Student: The binder covers a mostly helical patch of gluconokinase from Pseudomonadota, where two isoleucines lie among charged side chains, next to a short strand.

The target sequence is: MAKALQLIVMGVSGCGKSTVAEALAKHFGYPYLEGDSYHSIANIDKMRRGQPLNDDDRQGWLETLNSLLKKQTGGVVLSCSALKPLYRTILCDGISNPVFVYLKGDFDTILTRLQTREGHFFQGQAMLQSQFDTLIEPTGNNVITVDIRLSISEIVTQVAKELSKR

The starting minibinder, of 83 residues, is: SERRRRAAELVEKLAEKSPEAKEEVQALLDEAFDKAAEKQEENGGELAAEQVLRKAAIRIMDVLGEKIGDGEDKTAIAKVLVQ

Computed backbone of the complex, before any changes:
């Protein structure tokens, strides 16, 4: 019997985290946790006003996500940007089978997708650059890196194959 | 449900500040609670139902911030949904 896994789908804004995470959850029969849904009201209010969250703001949110992951002993898929090693460490504290699914794409590929979605008035280039500047790419045996140019079904197939080797 | 009742009480108070905001928030609440009830009937549905209400809280805060500005009124309904 395959071990129950805690899959964390990560990457910059616009890389397809929620879509891939939902597809993986469906594939494995796991519940899906949308990480952005668990921000405190204070964090939501701050982001609505256009103010960036600092690491202290994220700490409580990431601890909430860690607690939810621990409760899902039968497996789970979480979507969370998880751009810094500190964030990944908080998410995985006390988790027995964490696997990061890193959705990797270059800046131009993701910018083009965001511009197509938002139309000709898209001006989020600075926001995307800031996320790439923040990103420290994950490494290690618990990371599956996938190319975002693959179709959703190709990504799910690749992740499932990589997980079966482990 | 108790959360739906408490949210409805707070929505009625919005009419004093903005009848337009009351109408829009009421529609978001009705949609969210109906959808959450549907999710509750599915296997694993309690988690999915909670996520529906949390997404609605975010949307309601956007609407109220836009229509009535900053203040405790905009967060009160959201806090009921995410308790």
């Amino acid at each position: 019997m395959a071990k129950a896994l805690q899959l964390i789908v990560m990457g910059v804004s616009g890389c397809g985290k929620s879509t891939v995470a939902e597809a993986l959850a469906k594939h494995f029969g796991y519940p899906y946790l949308e990480g952005d849904s668990y921000h405190s009201i204070a964090n939501i209010d701050k982001m609505r006003r256009g103010q960036p969250l600092n690491d202290d703001d994220r700490q409580g949110w990431l601890e909430t996500l860690n607690s939810l992951l621990k409760k899902q002993t039968g497996g789970v898929v979480l979507s969370c940007s998880a751009l810094k090693p500190l964030y990944r460490t908080i998410l995985c504290d006390g988790i027995s089978n964490p696997v990061f699914v890193y959705l990797k794409g270059d800046f131009d590929t993701i910018l083009t997708r965001l511009q197509t979605r938002e139309g000709h008035f898209f001006q989020g280039q600075a926001m995307l650059q800031s996320q790439f500047d923040t990103l420290i790419e994950p490494t290690g045996n618990n990371v599956i890196t996938v190319d975002i140019r693959l179709s959703i079904s190709e990504i799910v197939t690749q992740v499932a194959k990589e997980l079966s080797k482990r | 449900s108790e959360r739906r009742r408490r949210a409805a009480e707070l929505v009625e108070k919005l009419a004093e500040k903005s009848p337009e905001a009351k109408e829009e928030v009421q529609a978001l609440l009705d949609e969210a609670f109906d959808k959450a009830a549907e999710k509750q009937e599915e296997n694993g549905g309690e988690l999915a139902a909670e996520q529906v209400l949390r997404k609605a809280a975010i949307r309601i805060m956007d609407v109220l911030g836009e229509k009535i500005g900053d203040g405790e009124d905009k967060t009160a309904i959201a806090k009921v949904l995410v308790q």

How do they meet?

Tutor: Mainly through the binder's third and fourth helices. All structures and changes in binding here are computed, with no measurement to confirm them. Each round mutates the current lead, the best binder so far, which at first is the starting design.

Student: What does isoleucine in place of Gln51 do?

Tutor: Gln51, on helix 3, hydrogen bonds to the target's backbone at Tyr32 and Glu34, and to its Tyr38, against which it also rests. Predicted binding is reduced. No reliable pose emerges, but isoleucine's side chain cannot form hydrogen bonds, which probably explains the loss.

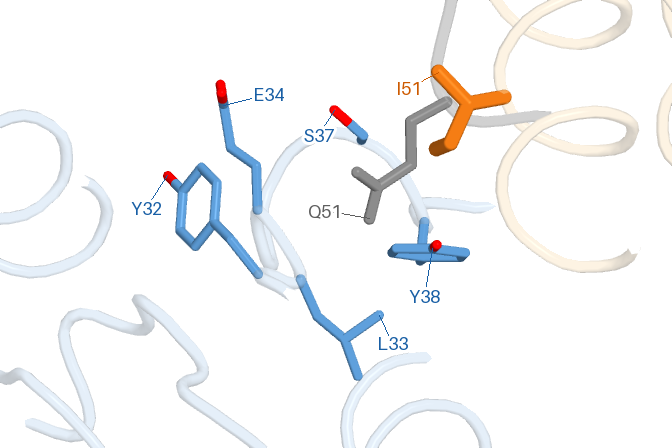
Isoleucine (orange) in place of Gln51 (gray), with target residues including Tyr32, Glu34 and Tyr38 in blue. Throughout, dashed lines are the polar contacts of just the one model drawn; a bond that most other predictions lack is treated as absent in the text.

Student: What about alanine in place of Leu47, with isoleucine in place of Glu50?

Tutor: Both are on helix 3, where Leu47 leans on the target's Leu33 and Glu50 has no lasting partner. The predicted effect is strongly negative, and the binder's placement becomes uncertain. Alanine may be too short to keep the hydrophobic contact, though either mutation could be responsible.

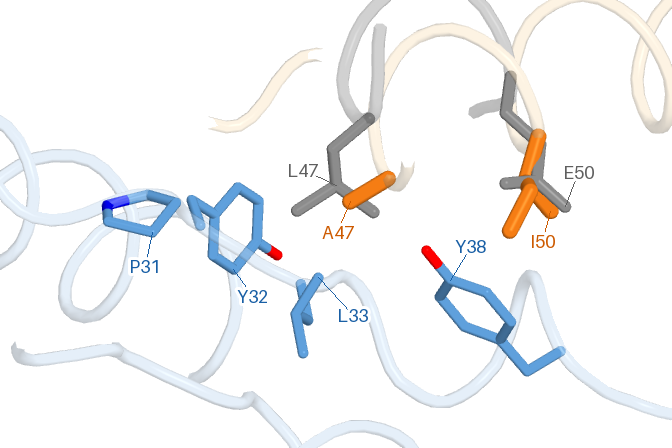
Alanine in place of Leu47 and isoleucine in place of Glu50, near the target's Leu33 and Tyr38.

Student: And threonine in place of Arg54?

Tutor: Arg54, on helix 3, lies against the target's Ser37 and Tyr38. The mutation is predicted to be highly deleterious. There is no dependable structure to inspect, but a short, branched threonine probably cannot cover the surface that arginine reaches.

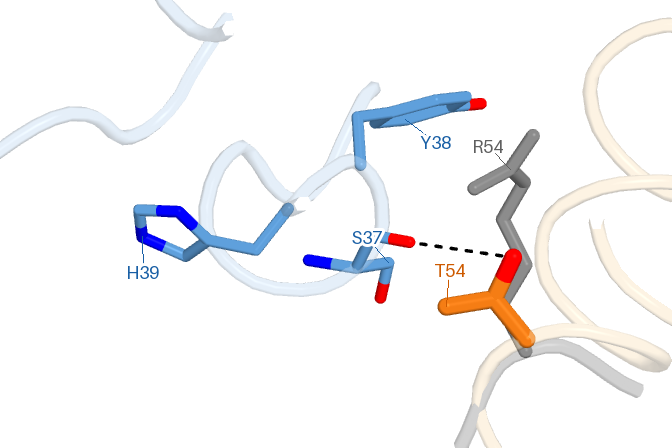
Threonine in place of Arg54, beside the target's Ser37, Tyr38 and His39.

Student: The next round puts leucine in place of Lys74 and serine in place of Ala78. What happens?

Tutor: On helix 4, Lys74 forms a salt bridge with the target's Asp45 but sits near its like-charged Arg48 and Arg49, while Ala78 grazes its Ile41. Predicted binding is essentially unchanged, so neither mutation is kept. Leu74 brushes the target's Arg48 and Ser78 its Ile41. The binder's Asp70 gains a backbone hydrogen bond with target Arg49, and its Thr75 meets target Asp45. Losing an attraction and a repulsion together may roughly balance.

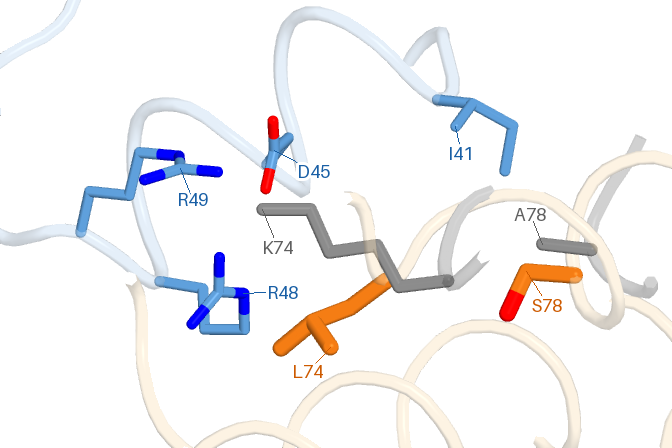
Leucine in place of Lys74 and serine in place of Ala78, with the target's Ile41, Asp45, Arg48 and Arg49.

Student: How does tyrosine in place of Arg54 fare?

Tutor: This again replaces the arginine lying on the target's Ser37 and Tyr38. It is predicted to be neutral, and arginine stays. Tyrosine still touches Ser37 and hydrogen bonds to the target's His39 backbone. Gains elsewhere, including a salt bridge from binder Asp62 to target Arg48, seem to be offset: the binder's Gln51 loses its bonds to the target backbone, and its Lys55 loses a salt bridge.

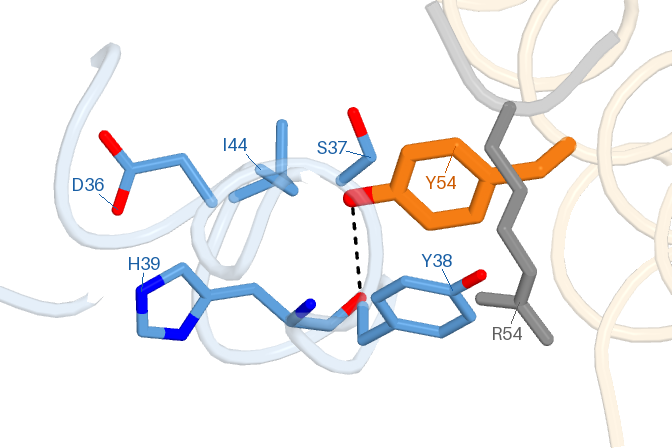
Tyrosine in place of Arg54, near the target's Ser37, Tyr38 and His39.

Student: What about leucine in place of Lys55?

Tutor: Lys55, on helix 3, pairs with the target's Glu34. Predicted binding is weaker. The pose is unresolved, but an uncharged leucine cannot make that salt bridge, which suggests the charge is useful.

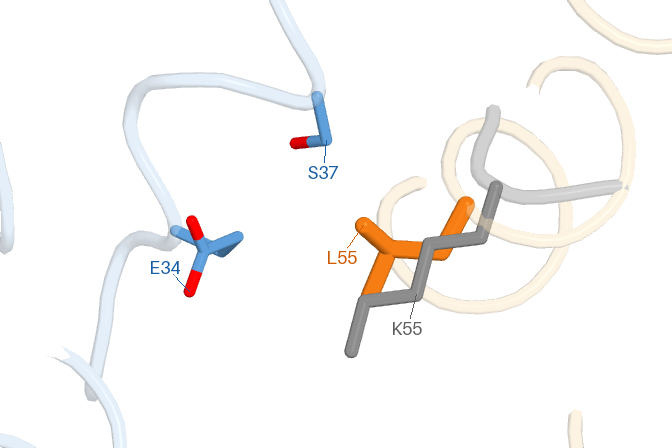
Leucine in place of Lys55, beside the target's Glu34 and Ser37.

Student: And tryptophan in place of Met61?

Tutor: Met61, on helix 3, nestles against the target's Ile41, Ile44 and Asp45. Predicted binding is greatly reduced, with no trustworthy arrangement of the complex. The rigid double ring may be too bulky for a space that flexible methionine fits.

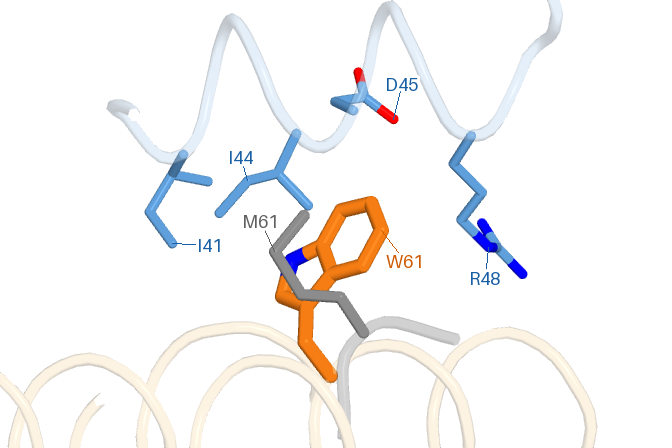
Tryptophan in place of Met61, with the target's Ile41, Ile44 and Asp45.

Student: What comes of serine in place of Gln51, together with alanine in place of Lys74?

Tutor: Gln51 hydrogen bonds to the target's strand and Tyr38, and Lys74 pairs with its Asp45. Together the mutations are predicted to be strongly deleterious. The new contacts are uncertain. Both shorter side chains may lose their polar partners, but their effects cannot be separated.

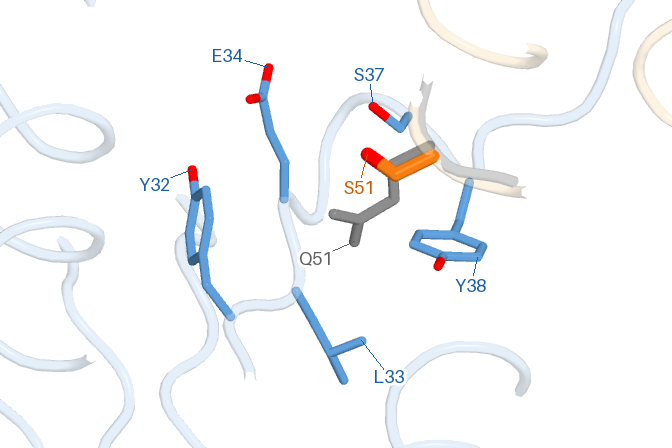
Serine in place of Gln51, near the target's Tyr32, Glu34 and Tyr38.

Student: What does aspartate in place of Gly65 do?

Tutor: Gly65, on helix 3, only skims the target's Arg48. The predicted effect is negligible, so glycine remains. Aspartate forms a salt bridge with Arg48, but the binder's Lys74 loses its own with target Asp45. Among other small shifts, one charge pair may simply replace another.

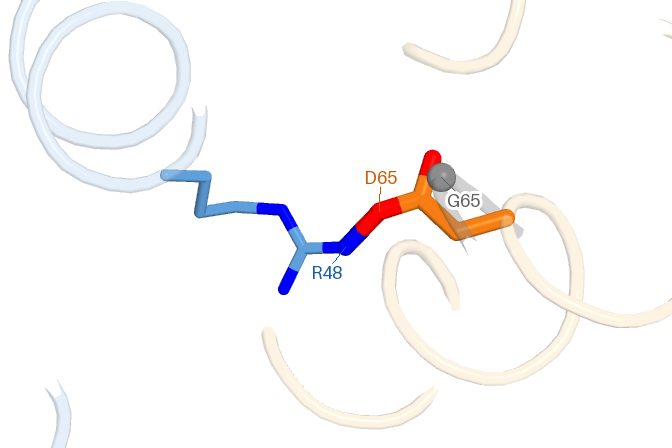
Aspartate in place of Gly65, beside the target's Arg48.

Student: How about threonine in place of Leu47 and lysine in place of Arg54?

Tutor: Leu47 contacts the target's Leu33, and Arg54 its Ser37 and Tyr38. The predicted effect is negative, and the binder has no well-defined position. Threonine offers less hydrophobic surface and lysine lacks arginine's flat end group, so either could contribute.

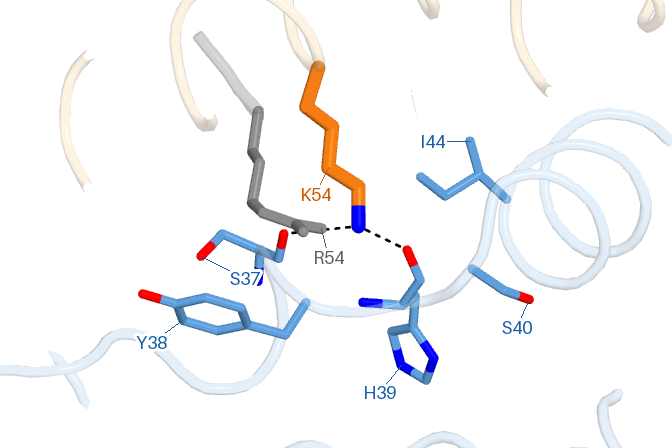
Lysine in place of Arg54, near the target's Ser37, Tyr38 and His39.

Student: And leucine in place of Met61?

Tutor: This is the methionine against the target's Ile41, Ile44 and Asp45. Leucine is predicted to be deleterious, and yields no reliable pose. Since tryptophan also fares poorly, hydrophobicity alone seems insufficient, and methionine's slender, unbranched shape may matter.

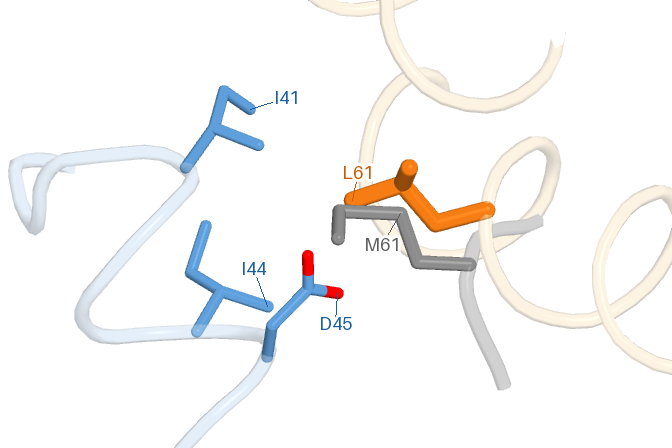
Leucine in place of Met61, with the target's Ile41, Ile44 and Asp45.

Student: What about phenylalanine in place of Ile58?

Tutor: Ile58, on helix 3, rests on the target's Ile44. Predicted binding is much stronger, and this becomes the current lead. Phe58 spans the target's Ser37 and Ile44 and makes a backbone hydrogen bond with its Arg48, which also gains a salt bridge to binder Asp62. The ring probably fills space that isoleucine leaves open.

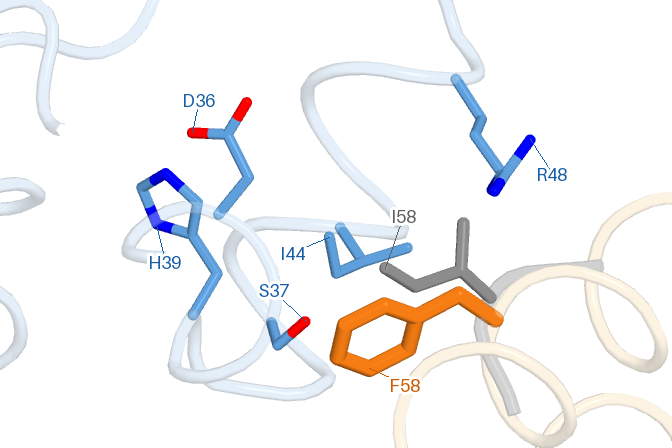
Phenylalanine in place of Ile58, near the target's Ser37, Ile44 and Arg48.

Student: On that lead, what happens with leucine in place of Lys74 and glutamate in place of Lys79?

Tutor: Lys74 still pairs with the target's Asp45, while Lys79, also on helix 4, now just grazes its Ile41. Predicted binding is improved, and both mutations join the current lead. Leu74 settles against target Arg48 and Glu79 against target Ile41. Arg48 switches its salt bridge from the binder's Asp62 to its loop residue Asp70, although that aspartate is now close to target Asp45. Less positive charge may suit a helix bearing two arginines. Neither mutation earns sole credit, especially as the earlier pair containing Leu74 is predicted to be neutral.

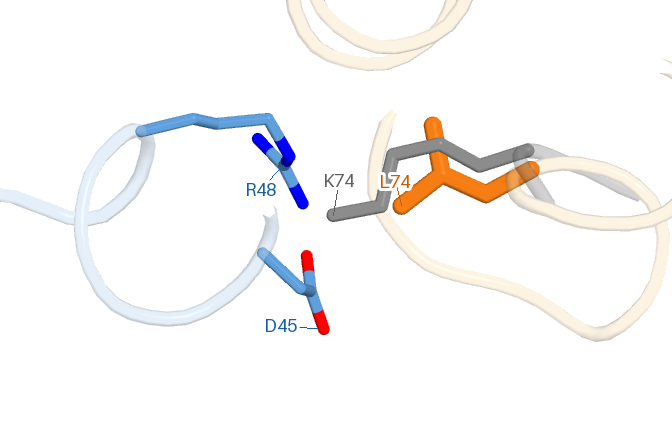
Leucine in place of Lys74, beside the target's Asp45 and Arg48.

Student: What of glutamate in place of Lys55, with threonine in place of Asp62?

Tutor: Lys55 lies along the target's Glu34 in a salt bridge, and Asp62, on helix 3, now hardly reaches its Arg48. The pair reduces predicted binding. Glu55 finds no stable partner, Thr62 only brushes Arg48, and the binder's Phe58 slips off target Ser37. Reversing the charge beside Glu34 is the likelier cause, consistent with the result for leucine at 55.

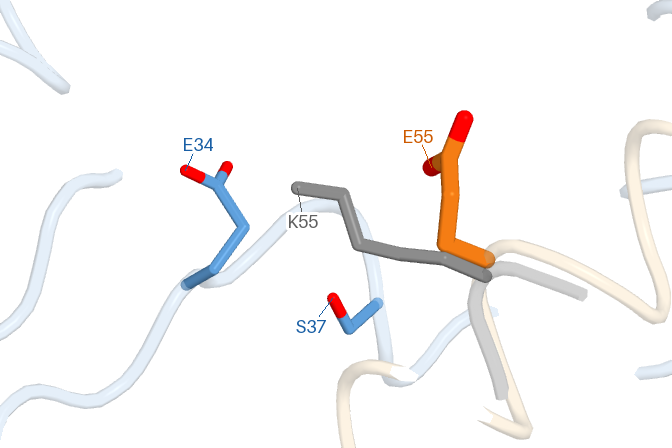
Glutamate in place of Lys55, near the target's Glu34 and Ser37.

Student: And lysine in place of Val82?

Tutor: Val82, on helix 4, sits against the target's Ile41. Predicted binding is far weaker. Lysine keeps that contact and hydrogen bonds to the target's His39 backbone, while binder Phe58 trades target Ser37 for Met47. These contacts do not explain so large a loss, though partly burying a charge beside an isoleucine could be costly.

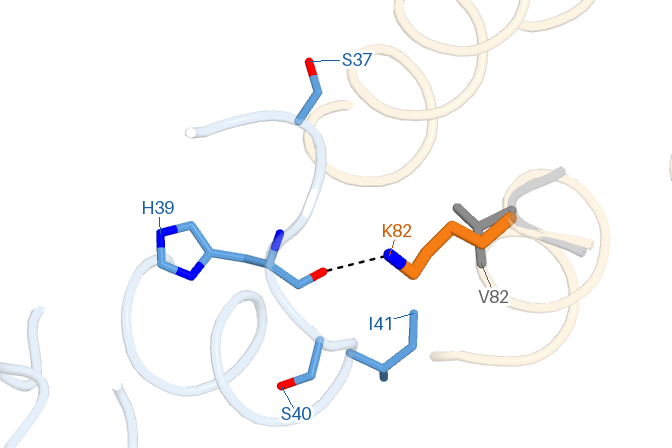
Lysine in place of Val82, with the target's His39 and Ile41.

Student: How do tyrosine in place of Phe58 and histidine in place of Asp62 fare?

Tutor: Phe58 covers the target's Ser37 and Ile44, and Asp62 lightly touches its Arg48. This combination is predicted to be deleterious. Tyr58 keeps only Ile44, and His62 makes no lasting contact. The added hydroxyl may displace the ring, but the histidine could also be responsible.

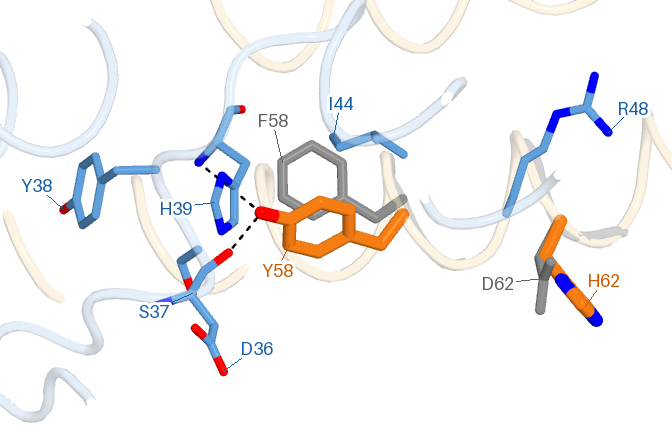
Tyrosine in place of Phe58 and histidine in place of Asp62, near the target's Ser37, Ile44 and Arg48.

Student: What about phenylalanine in place of Asp62?

Tutor: Asp62 has just that glancing contact with the target's Arg48. The predicted effect is positive, and the mutation enters the current lead. Phe62 lies against the target's Ile44 and Arg48, and binder Asp70 no longer crowds the like-charged target Asp45. The ring probably extends the hydrophobic contact, as aromatic faces suit both isoleucine and arginine.

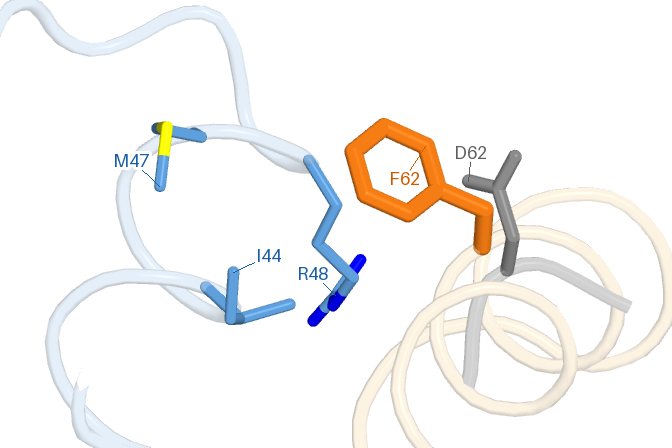
Phenylalanine in place of Asp62, with the target's Ile44, Met47 and Arg48.

Student: And tyrosine in place of Gly65?

Tutor: Gly65 still only skims the target's Arg48. Predicted binding is sharply reduced. Tyrosine does press against Arg48, so the contacts leave the loss unexplained. Since aspartate is tolerated in the starting design, there may be room for a small side chain but not a large ring.

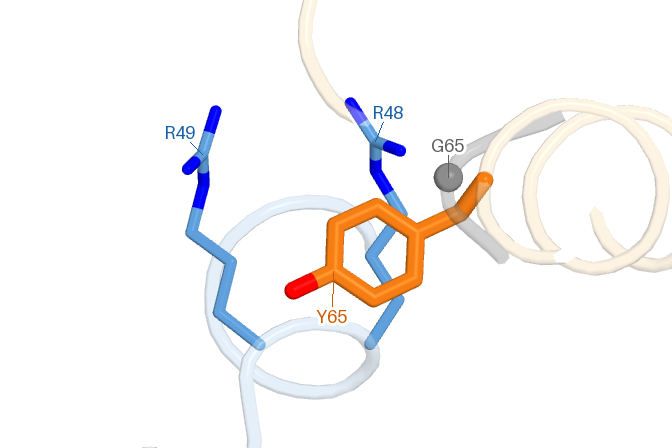
Tyrosine in place of Gly65, beside the target's Arg48 and Arg49.

Student: Which design is best overall?

Tutor: The one carrying Phe58, Phe62, Leu74 and Glu79. Its predicted binding is far stronger than the starting design's, and its interface is modelled with confidence.

Its sequence is: SERRRRAAELVEKLAEKSPEAKEEVQALLDEAFDKAAEKQEENGGELAAEQVLRKAAFRIMFVLGEKIGDGEDLTAIAEVLVQ

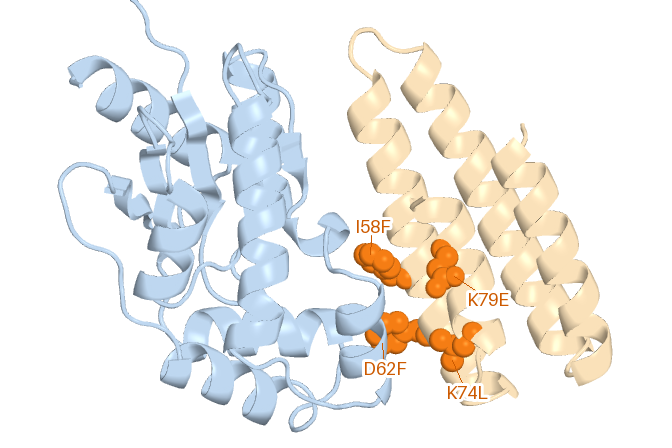
The final complex, with the target pale blue, the binder pale orange and the side chains that differ from the start as orange spheres.

Student: So what does this target want from a binder?

Tutor: The predictions favor close hydrophobic cover of its two isoleucines. The binder's Phe58, Met61 and Phe62 gather on target Ile44, while its Met61, Thr75, Ala78, Glu79 and Val82 surround target Ile41. Beside the target's Arg48 and Arg49, the favored design has Asp70 pairing with both and an uncharged Leu74 against Arg48.

Toward the strand, they favor keeping the binder's Gln51 for hydrogen bonds, its positive Lys55 for target Glu34, and probably its Leu47 for target Leu33. Binder position 54 seems to need a long side chain with a flat group, such as arginine or tyrosine.

They disfavor leucine or tryptophan at binder position 61, lysine at 82, a large ring at 65 and possibly tyrosine at 58. An added contact appears to help only when the side chain's shape and charge suit its surroundings.